# An antibody Fv against a MafI family immunity protein

The starting design is an antibody Fv that sits across a helical surface and an acidic loop of a MafI family immunity protein from Candidatus Saccharibacteria.

Target sequence: MSLTKAIQDYIDKSPYLTNIDVELATMFNDVGEWAVALEHICTILAANGCVLSSQEMAELESLIDKTKKIEYEDFDDAFLNAVKEVSNIHSSRTSV

Starting design: VH: QVQLVESGGGLVKPGGSLRLSCAASGFTFSSYAMTWIRQAPGQGLEWVSYISKGGGDTYYADSVKGRFTISRDNAKNSLFLQMNSLRVEDTAVYYCARRRGRVSLDVWGQGTTVTVSS VL: DIQMTQSPSSLSASVGDRVTITCRASQSIRYFFNWYQQKPGKAPKLLIYAAVILQSGVPSRFSGSGSGTDFTLTISSLQPEDFATYYCQQIFRGTPVTFGQGTRLEIK

Predicted complex (target, then binder):
């Protein structure tokens, strides 16, 4: 399965994204800006305090890992912070 | 910290040549396409040239095509602009800028001044 | 080529004012649109990318809206450090990029 298709499936299944966020993430993904698409998703998840299920978190981590291997891109500080914040929110829920 | 620093500007007569350099630090230079943007005194921003992350694709504004050559040395984290057959209308501050794909120019240097005058 | 037309060319405002700057593209560019701020003697700085997304480190009083052909930058409560020139930019095909002519925001 292509990275584009895998990211699009995650976007389409997400219950957390608004219509505009889906549109932006989809646009970035369509043009091969996979890291930007994932950054946008993570930023929204973190900003809204979204609590991901263990499956949703694992899927997100898998997409991030695949993107790193293919794009070979420096992730900026905003993206790294957003991922950390999403992960911290998830860990807090699972420890209760 | 992410930084771009231009150098090589100066005063030159019409028809002359200059080579601008841009030194990158704080990021993986070879992962980014790069751009030169210029700004004439009191004027707006004008795109000059683009080079892909590997150096294989280059593009130029019509106003500089055939006279300017963009290049990069990824081992030295350096971007260059060779400017030949300079004209008075090339007088500007020249910025190098980091290209984030098809999204933005997210990091800029402070610029180097080129003055072309008789 | 895609033309970017900014309005107004210059604007006078007071600290605390709400400020709106517009930009129009000559054809639809979807969300491939950016706003930059430039202070005198300084390089441009990215404020907003994809028309609506705030660049990291940019204060939340800045916002962008629009898509397609019509775009707006809003400063909700103007601060002394916001007096600058603002440029819009399209990146629809990646290259060439084009900038608007700029909007100079001055203290009243």
């Amino acid at each position: 399965m292509s990275l584009t298709k895998a990211i699009q499936d995650y976007i389409d299944k997400s219950p957390y994204l608004t219509n505009i966020d889906v549109e932006l993430a989809t646009m970035f993904n369509d043009v091969g800006e996979w890291a930007v698409a994932l950054e946008h998703i993570c930023t929204i998840l973190a900003a809204n305090g979204c609590v991901l299920s263990s499956q949703e978190m694992a899927e997100l981590e898998s997409l991030i890992d695949k993107t790193k291997k293919i794009e070979y891109e420096d992730f900026d500080d905003a993206f790294l912070n957003a991922v950390k914040e999403v992960s911290n929110i998830h860990s807090s829920r699972t420890s209760v | 910290q992410v930084q771009l620093v231009e150098s090589g500007g100066g005063l030159v007569k019409p028809g002359g040549s200059l080579r601008l350099s841009c030194a990158a630090s704080g990021f993986t230079f070879s992962s980014y396409a790069m751009t030169w943007i210029r700004q004439a005194p009191g004027q707006g921003l004008e795109w000059v040239s683009y080079i892909s992350k590997g150096g294989g694709d280059t593009y130029y504004a019509d106003s500089v095509k055939g006279r300017f050559t963009i290049s990069r040395d990824n081992a030295k984290n350096s971007l260059f602009l060779q400017m030949n057959s300079l004209r008075v209308e090339d007088t500007a501050v020249y910025y190098c800028a980091r290209r984030r794909g098809r999204v933005s120019l997210d990091v800029w240097g402070q610029g180097t001044t080129v003055t072309v005058s008789s | 080529d895609i033309q970017m037309t900014q309005s107004p060319s210059s604007l006078s405002a007071s600290v605390g004012d709400r400020v709106t700057i517009t930009c129009r593209a000559s054809q639809s560019i979807r969300y491939f649109f950016n706003w930059y701020q430039q202070k005198p003697g300084k390089a441009p700085k990215l404020l907003i990318y994809a028309a609506v997304i705030l660049q990291s480190g940019v204060p939340s009083r800045f916002s962008g809206s629009g898509s397609g052909t019509d775009f707006t930058l809003t400063i909700s409560s103007l601060q002394p450090e916001d007096f600058a020139t603002y440029y819009c930019q399209q990146i629809f095909r990646g290259t060439p990029v084009t900038f608007g002519q700029g909007t100079r925001l001055e203290i009243k």

Every structure and outcome here is a computed prediction, with no binding measurement behind it. Numbering is sequential along each chain. Binder residues are labeled VH or VL, and unlabeled residues belong to the target.

The light chain covers the hydrophobic residues I20, L24, M27, F28 and V31 with CDR-L1 and CDR-L2. In CDR-H3, VH R100 forms a salt bridge with E39, the backbone of VH R102 hydrogen bonds to E33, and VH V103 rests against F28, E33 and V36. CDR-H1 hydrogen bonds to the loop at Y72 and D74. Each design is made from, and compared with, the best so far, called the parent.

## Design 1

The substitutions are VH G101->S in CDR-H3 and VL I53->S in CDR-L2. The glycine grazes E33, while the isoleucine lies against L24, F28 and H40.

The calculation has no real preference, so the parent stays. Both serines make only faint contact. VL Y31 gains a hydrogen bond to E23 while CDR-H1 loses three, so the contacts do not readily explain the tie.

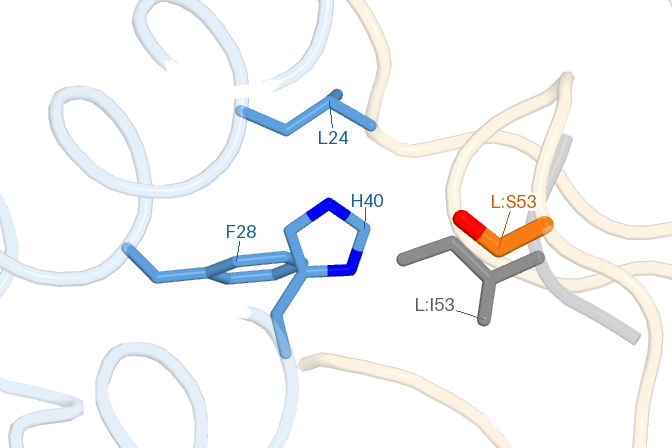
VL I53->S near target L24, F28 and H40, with the old side chain gray, the new one orange and target residues blue. Here and below, any dashes link polar atoms that lie close in one sampled model; a bond that most other predictions lack is treated as absent in the text.

## Design 2

VH S31->G removes a CDR-H1 side chain at a position that hydrogen bonds to the Y72 backbone. VL S56->H changes a CDR-L2 residue that brushes A78.

The result is level with the parent, which is kept. VH G31 only skims Y72 and E73, and VL H56 has no lasting contact. The bond to Y72 appears dispensable.

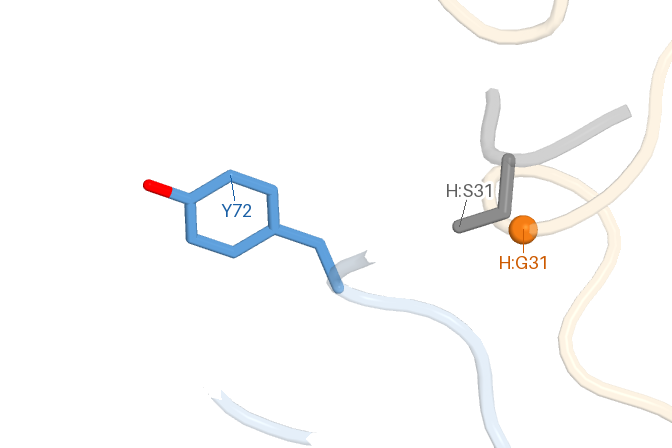
VH S31->G beside target Y72.

## Design 3

VH F27->Y in CDR-H1 is paired with VL V52->I in CDR-L2. The old residues lightly touch D74 and L24, respectively.

Neither favored nor disfavored, the pair is dropped. VH Y27 makes no steady contact, while VL I52 settles against I20 and L24. Extra hydrophobic contact here seems to add little.

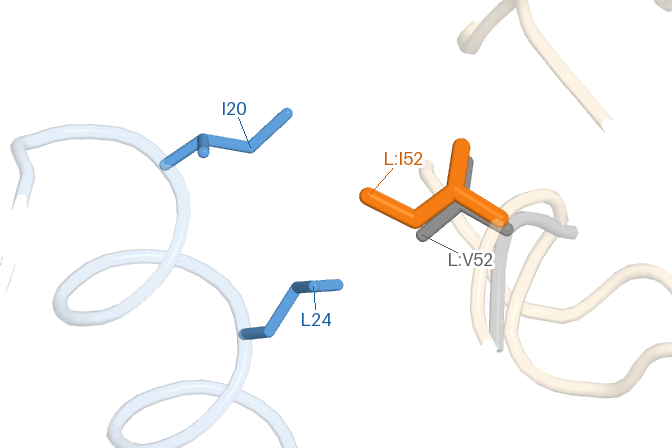
VL V52->I with target I20 and L24.

## Design 4

VH G101->A adds a methyl group where the glycine grazes E33. VL F33->L changes a CDR-L1 residue with no steady target contact.

The calculation favors this design, and it becomes the parent. VH A101 skims E33 and V36, and VL L33 stays off the target. Elsewhere, salt bridges join VH K53 to E73 and VL R30 to D30, VL Y31 hydrogen bonds to E23, and CDR-H1 loses three hydrogen bonds. Design 1 shows the same hydrogen bond changes without the salt bridges, which suggests an indirect benefit through charge pairing.

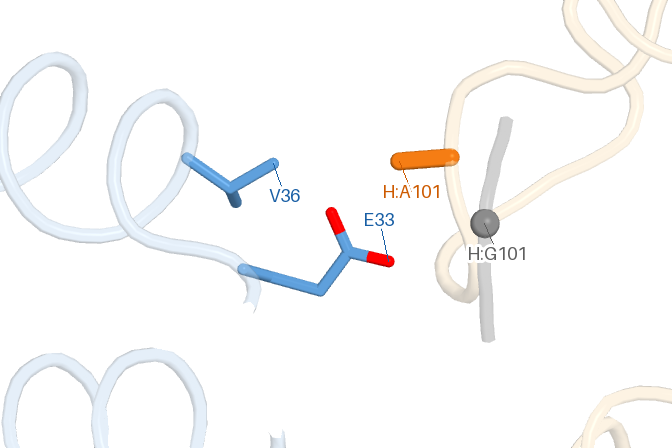
VH G101->A near target E33 and V36.

## Design 5

VL F32->Y adds a hydroxyl to a CDR-L1 ring lying on M27 and V31. VL I53->T puts a smaller, more polar residue where isoleucine meets L24, F28 and H40.

This pair is strongly disfavored and is discarded. No reliable pose emerges, so new contacts cannot be read. Adding polar groups against a hydrophobic surface is a plausible cause.

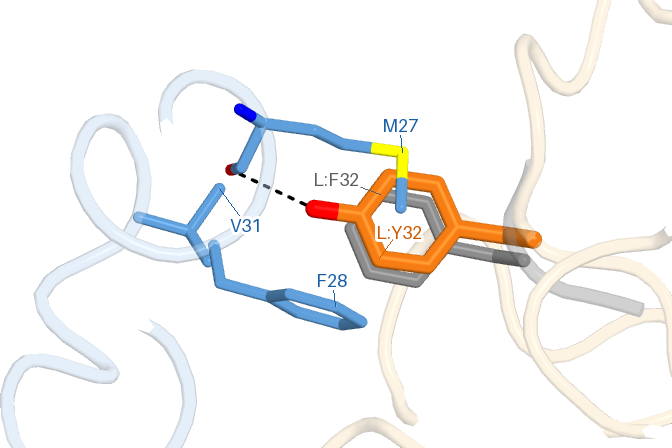
VL F32->Y with target M27, F28 and V31.

## Design 6

Both substitutions fall in CDR-H3: VH R100->Y and VH A101->M. The arginine forms salt bridges with E39 and D76, and the alanine brushes E33 and V36.

The calculation prefers the parent by a wide margin. Both new side chains lean on V36, and VH Y100 hydrogen bonds to E39. These neutral contacts probably cannot replace a positive charge shared between two carboxylates.

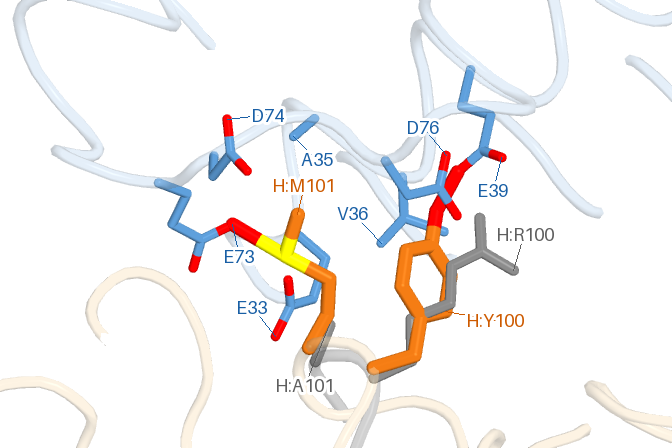
VH R100->Y and VH A101->M among target residues including E33, V36, E39 and D76.

## Design 7

VH T28->K replaces a CDR-H1 residue that hydrogen bonds to D74. VL R30->F replaces a CDR-L1 arginine that lies on M27 and pairs with D30.

The design is disfavored, and the parent stands. VH K28 gains a salt bridge with D74, but VL F30 hardly reaches M27 and cannot pair with D30. The light chain's loss may outweigh the heavy chain's gain.

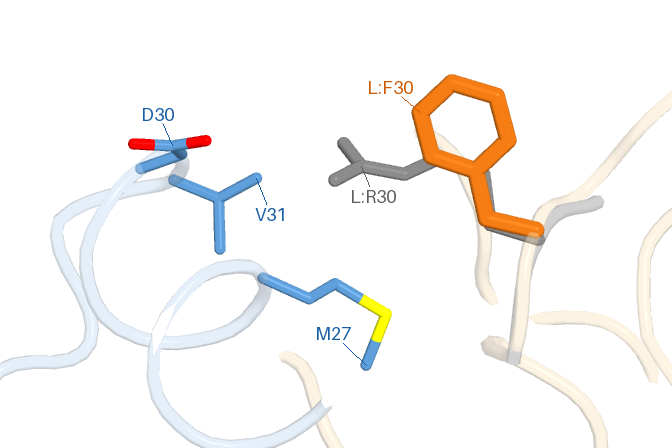
VL R30->F near target M27, D30 and V31.

## Design 8

VH R102->M and VH V103->Y alter neighbors in CDR-H3. The arginine contacts V31 and E33, with a backbone hydrogen bond to the latter, and the valine sits against F28 and V36.

Heavily disfavored, the design is set aside, and its placement on the target is uncertain. Tyrosine may be too large for the valine's space, or the positive charge near E33 may be missed.

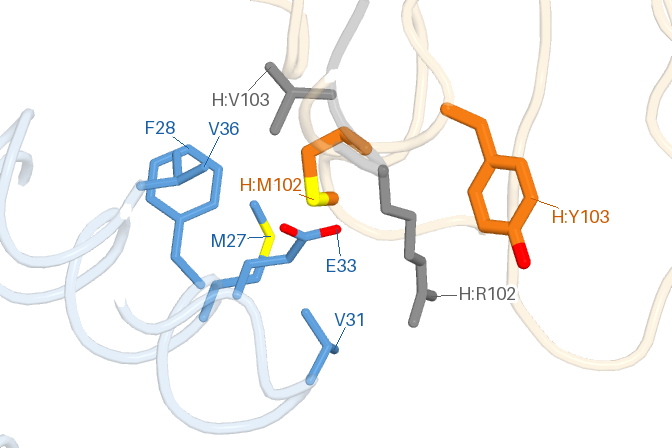
VH R102->M and VH V103->Y with target M27, F28, V31, E33 and V36.

## Design 9

Two tyrosines change, through VH Y32->R in CDR-H1 and VL Y31->V in CDR-L1. The first grazes D76. The second spans I20, L24 and M27 and hydrogen bonds to E23.

The calculation strongly disfavors the pair, leaving the parent in place. There is no dependable pose to inspect, but a short valine is unlikely to cover the same surface, and its side chain cannot bond to E23.

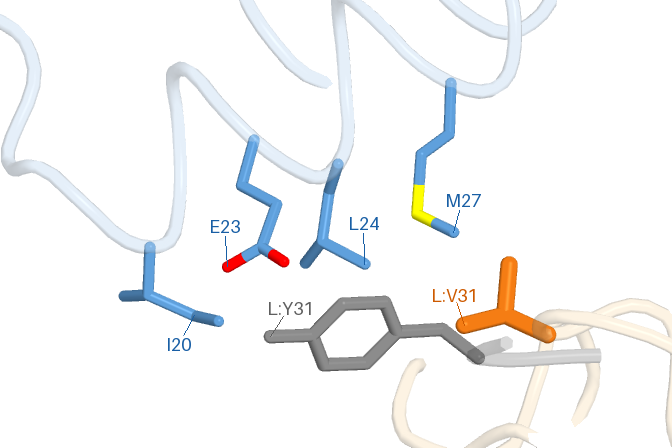
VL Y31->V with target I20, E23, L24 and M27.

## Design 10

VL Y31->R replaces that same tyrosine over I20, E23, L24 and M27. It comes with VH S104->N, at a CDR-H3 position without steady target contact.

This design is favored, and both substitutions carry forward. VL R31 keeps the hydrophobic contacts and forms a salt bridge with E23. VH N104 stays off the target, and VH K53 loses its bridge to E73. Arginine plausibly suits the site because its long stem lies along the helix while its charged tip meets the acid, though its effect is not isolated.

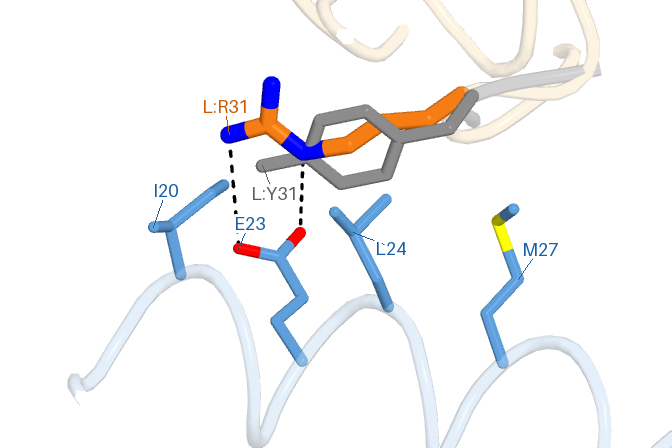
VL Y31->R with target I20, E23, L24 and M27.

## Design 11

VH K53->H changes a CDR-H2 lysine that now holds D74 by a salt bridge and a hydrogen bond. VL I53->W enlarges a residue touching L24 and H40.

The parent is strongly favored and remains. VH H53 rests on Y72 instead of D74, and VL W53 leaves L24 to lie on H40, T43 and I44. Lost charge and added bulk could each contribute.

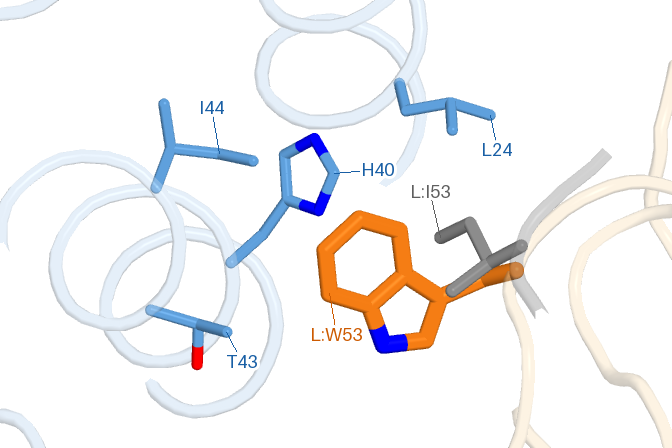
VL I53->W near target L24, H40, T43 and I44.

## Design 12

VH F27->Y and VH A33->E both lie in CDR-H1, where neither old residue has steady contact with the target.

The calculation favors the pair, making this the new parent. VH Y27 just reaches D77, VH E33 has no steady contact, and VH V103 loses its packing against F28. These contacts do not explain the gain.

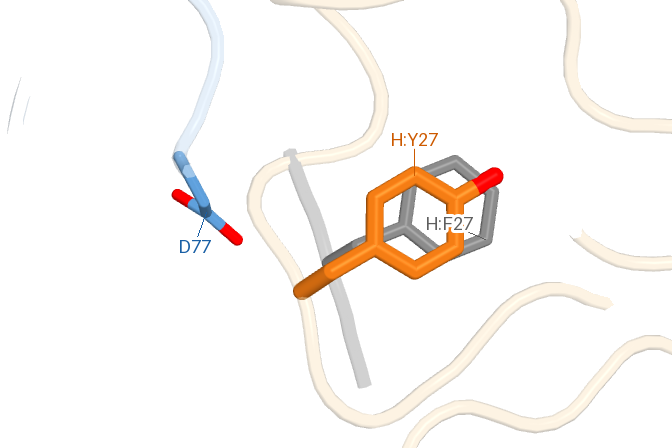
VH F27->Y beside target D77.

## Design 13

VH K53->R and VL R30->K both preserve charge. The old lysine contacts E73 and hydrogen bonds to the D74 backbone, while the old arginine lies on M27 and pairs with D30.

The exchange is disfavored and is not kept. VH R53 bridges to E73, but VL K30 retains only M27, and several heavy chain contacts around F75 to A78 disappear. As in design 7, losing the D30 salt bridge is a likely cost.

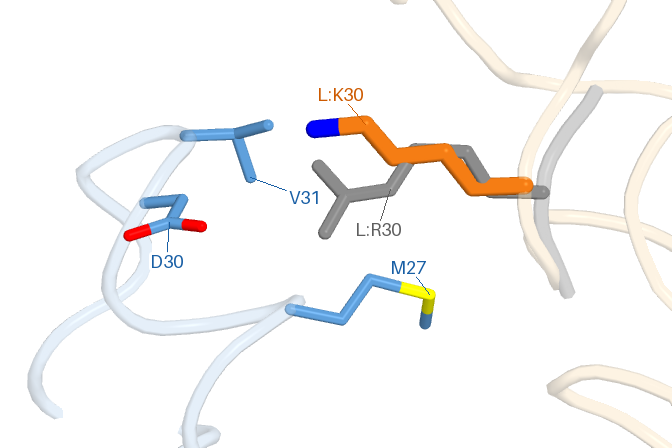
VL R30->K near target M27, D30 and V31.

## Design 14

VH Y27->F restores phenylalanine where tyrosine brushes D77. VL V97->L changes a CDR-L3 residue with no lasting target contact.

The calculation is essentially indifferent, so the parent retains VH Y27. Contacts at both positions are unchanged, although VH K53 regains its bridge to E73. With design 3, this hints that the hydroxyl matters little and that VH E33 may account for more of the gain in design 12.

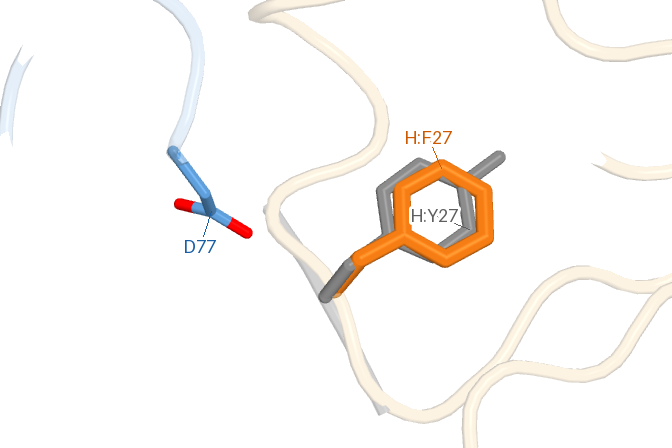
VH Y27->F beside target D77.

## Design 15

VL F32->H replaces the ring covering M27, F28 and V31, and VL I53->P replaces a residue resting on L24.

This design is sharply disfavored, and the parent stays. VL H32 keeps only M27, VL P53 still meets L24, and the heavy chain loses three hydrogen bonds to the target backbone. As in design 5, a more polar ring seems poorly suited to this patch, although proline may also distort CDR-L2.

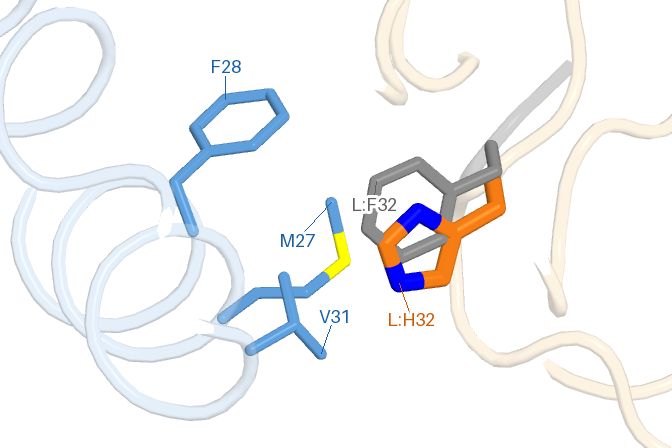
VL F32->H with target M27, F28 and V31.

## Design 16

VH Y32->M removes a ring that now lies on D76 and hydrogen bonds to the D77 backbone. VL R31->L removes the arginine that contacts I20 and M27 and pairs with E23.

The calculation strongly disfavors the pair, and neither is kept. VH M32 only grazes D76. VL L31 contacts E23, L24 and M27 but has no charge to offer. Hydrophobic contact alone apparently does not make up for the lost polar bonds.

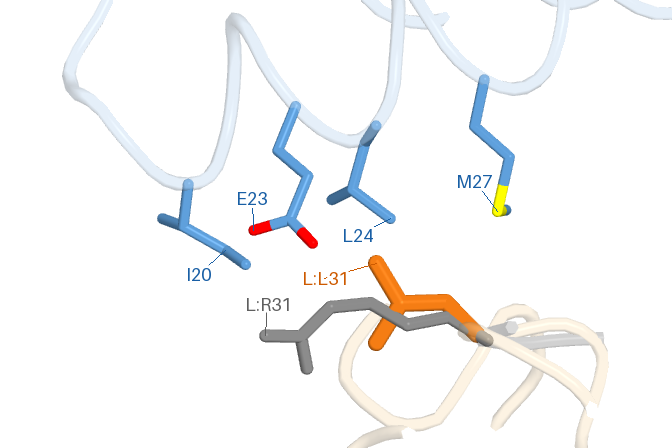
VL R31->L with target I20, E23, L24 and M27.

## Design 17

VH Y32->R and VL R31->W revisit the tyrosine at D76 and D77 and the arginine at I20, E23 and M27.

Again the parent is favored by far. VH R32 gains a salt bridge with D76, and VL W31 covers I20, L24 and M27. Despite added packing on F28, the E23 bridge and the hydrogen bonds to D74, F75 and D77 are gone. Design 16 shares these losses, making them a likely cause.

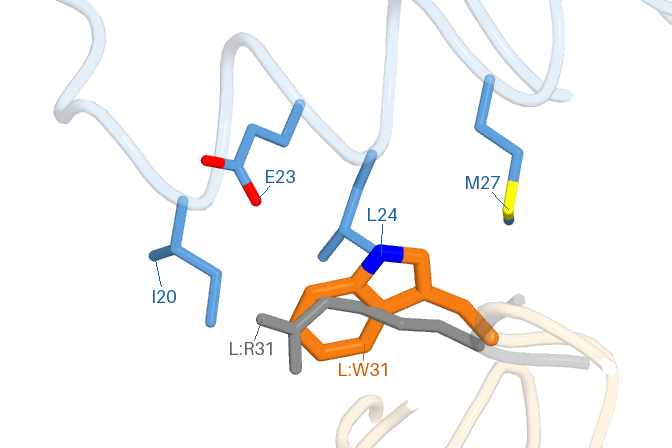
VL R31->W with target I20, E23, L24 and M27.

## Design 18

VH R100->K changes the arginine that bridges E39 and D76 and touches A78. VL I53->V shortens the side chain on L24.

The calculation favors this design, and both substitutions are kept. VH K100 preserves both salt bridges, while VL V53 only skims L24. VH T28 gains two hydrogen bonds to D77 and VH K53 pairs with E73, as three other hydrogen bonds to the target backbone are lost. The smaller side chains may let the heavy chain settle differently against the acidic loop.

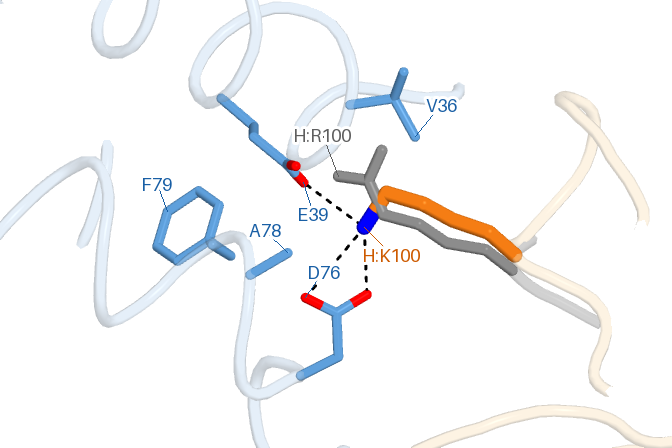
VH R100->K among target V36, E39, D76, A78 and F79.

## What the predictions favor

Design 18 is the best overall. The calculation strongly favors it over the start, and its interface is predicted with confidence. It carries VH F27->Y, VH A33->E, VH R100->K, VH G101->A, VH S104->N, VL Y31->R, VL F33->L and VL I53->V.

Final design: VH: QVQLVESGGGLVKPGGSLRLSCAASGYTFSSYEMTWIRQAPGQGLEWVSYISKGGGDTYYADSVKGRFTISRDNAKNSLFLQMNSLRVEDTAVYYCARRKARVNLDVWGQGTTVTVSS VL: DIQMTQSPSSLSASVGDRVTITCRASQSIRRFLNWYQQKPGKAPKLLIYAAVVLQSGVPSRFSGSGSGTDFTLTISSLQPEDFATYYCQQIFRGTPVTFGQGTRLEIK

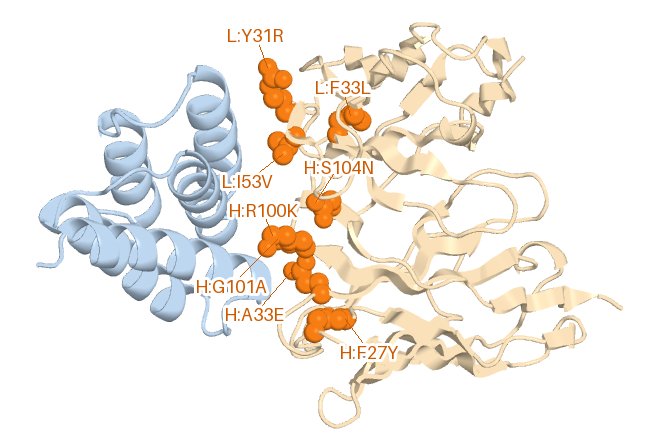
The final complex, with the target pale blue, the binder pale orange and side chains that differ from the start as orange spheres.

The predictions favor a hydrophobic center bordered by positive charges. Because substitutions come in pairs, the preference at any single position is an inference. At the center, phenylalanine at VL 32 and a compact valine at VH 103 cover M27, F28, V31 and V36, with VH R102 alongside on V31 and E33.

At the border, arginines at VL 30 and VL 31 combine packing with salt bridges to D30 and E23. Lysine at VH 100 pairs with E39 and D76, and lysine at VH 53 with E73. VH Y32 rests on D76, and VH T28 hydrogen bonds to D77.

The predictions disfavor designs that remove these charges, put a more polar ring at VL 32, replace VH Y32, or bring large aromatics to VH 103 or VL 53. A new salt bridge is not enough by itself, since designs 7, 13 and 17 each gain one while losing the pairing with D30 or E23, and all are disfavored.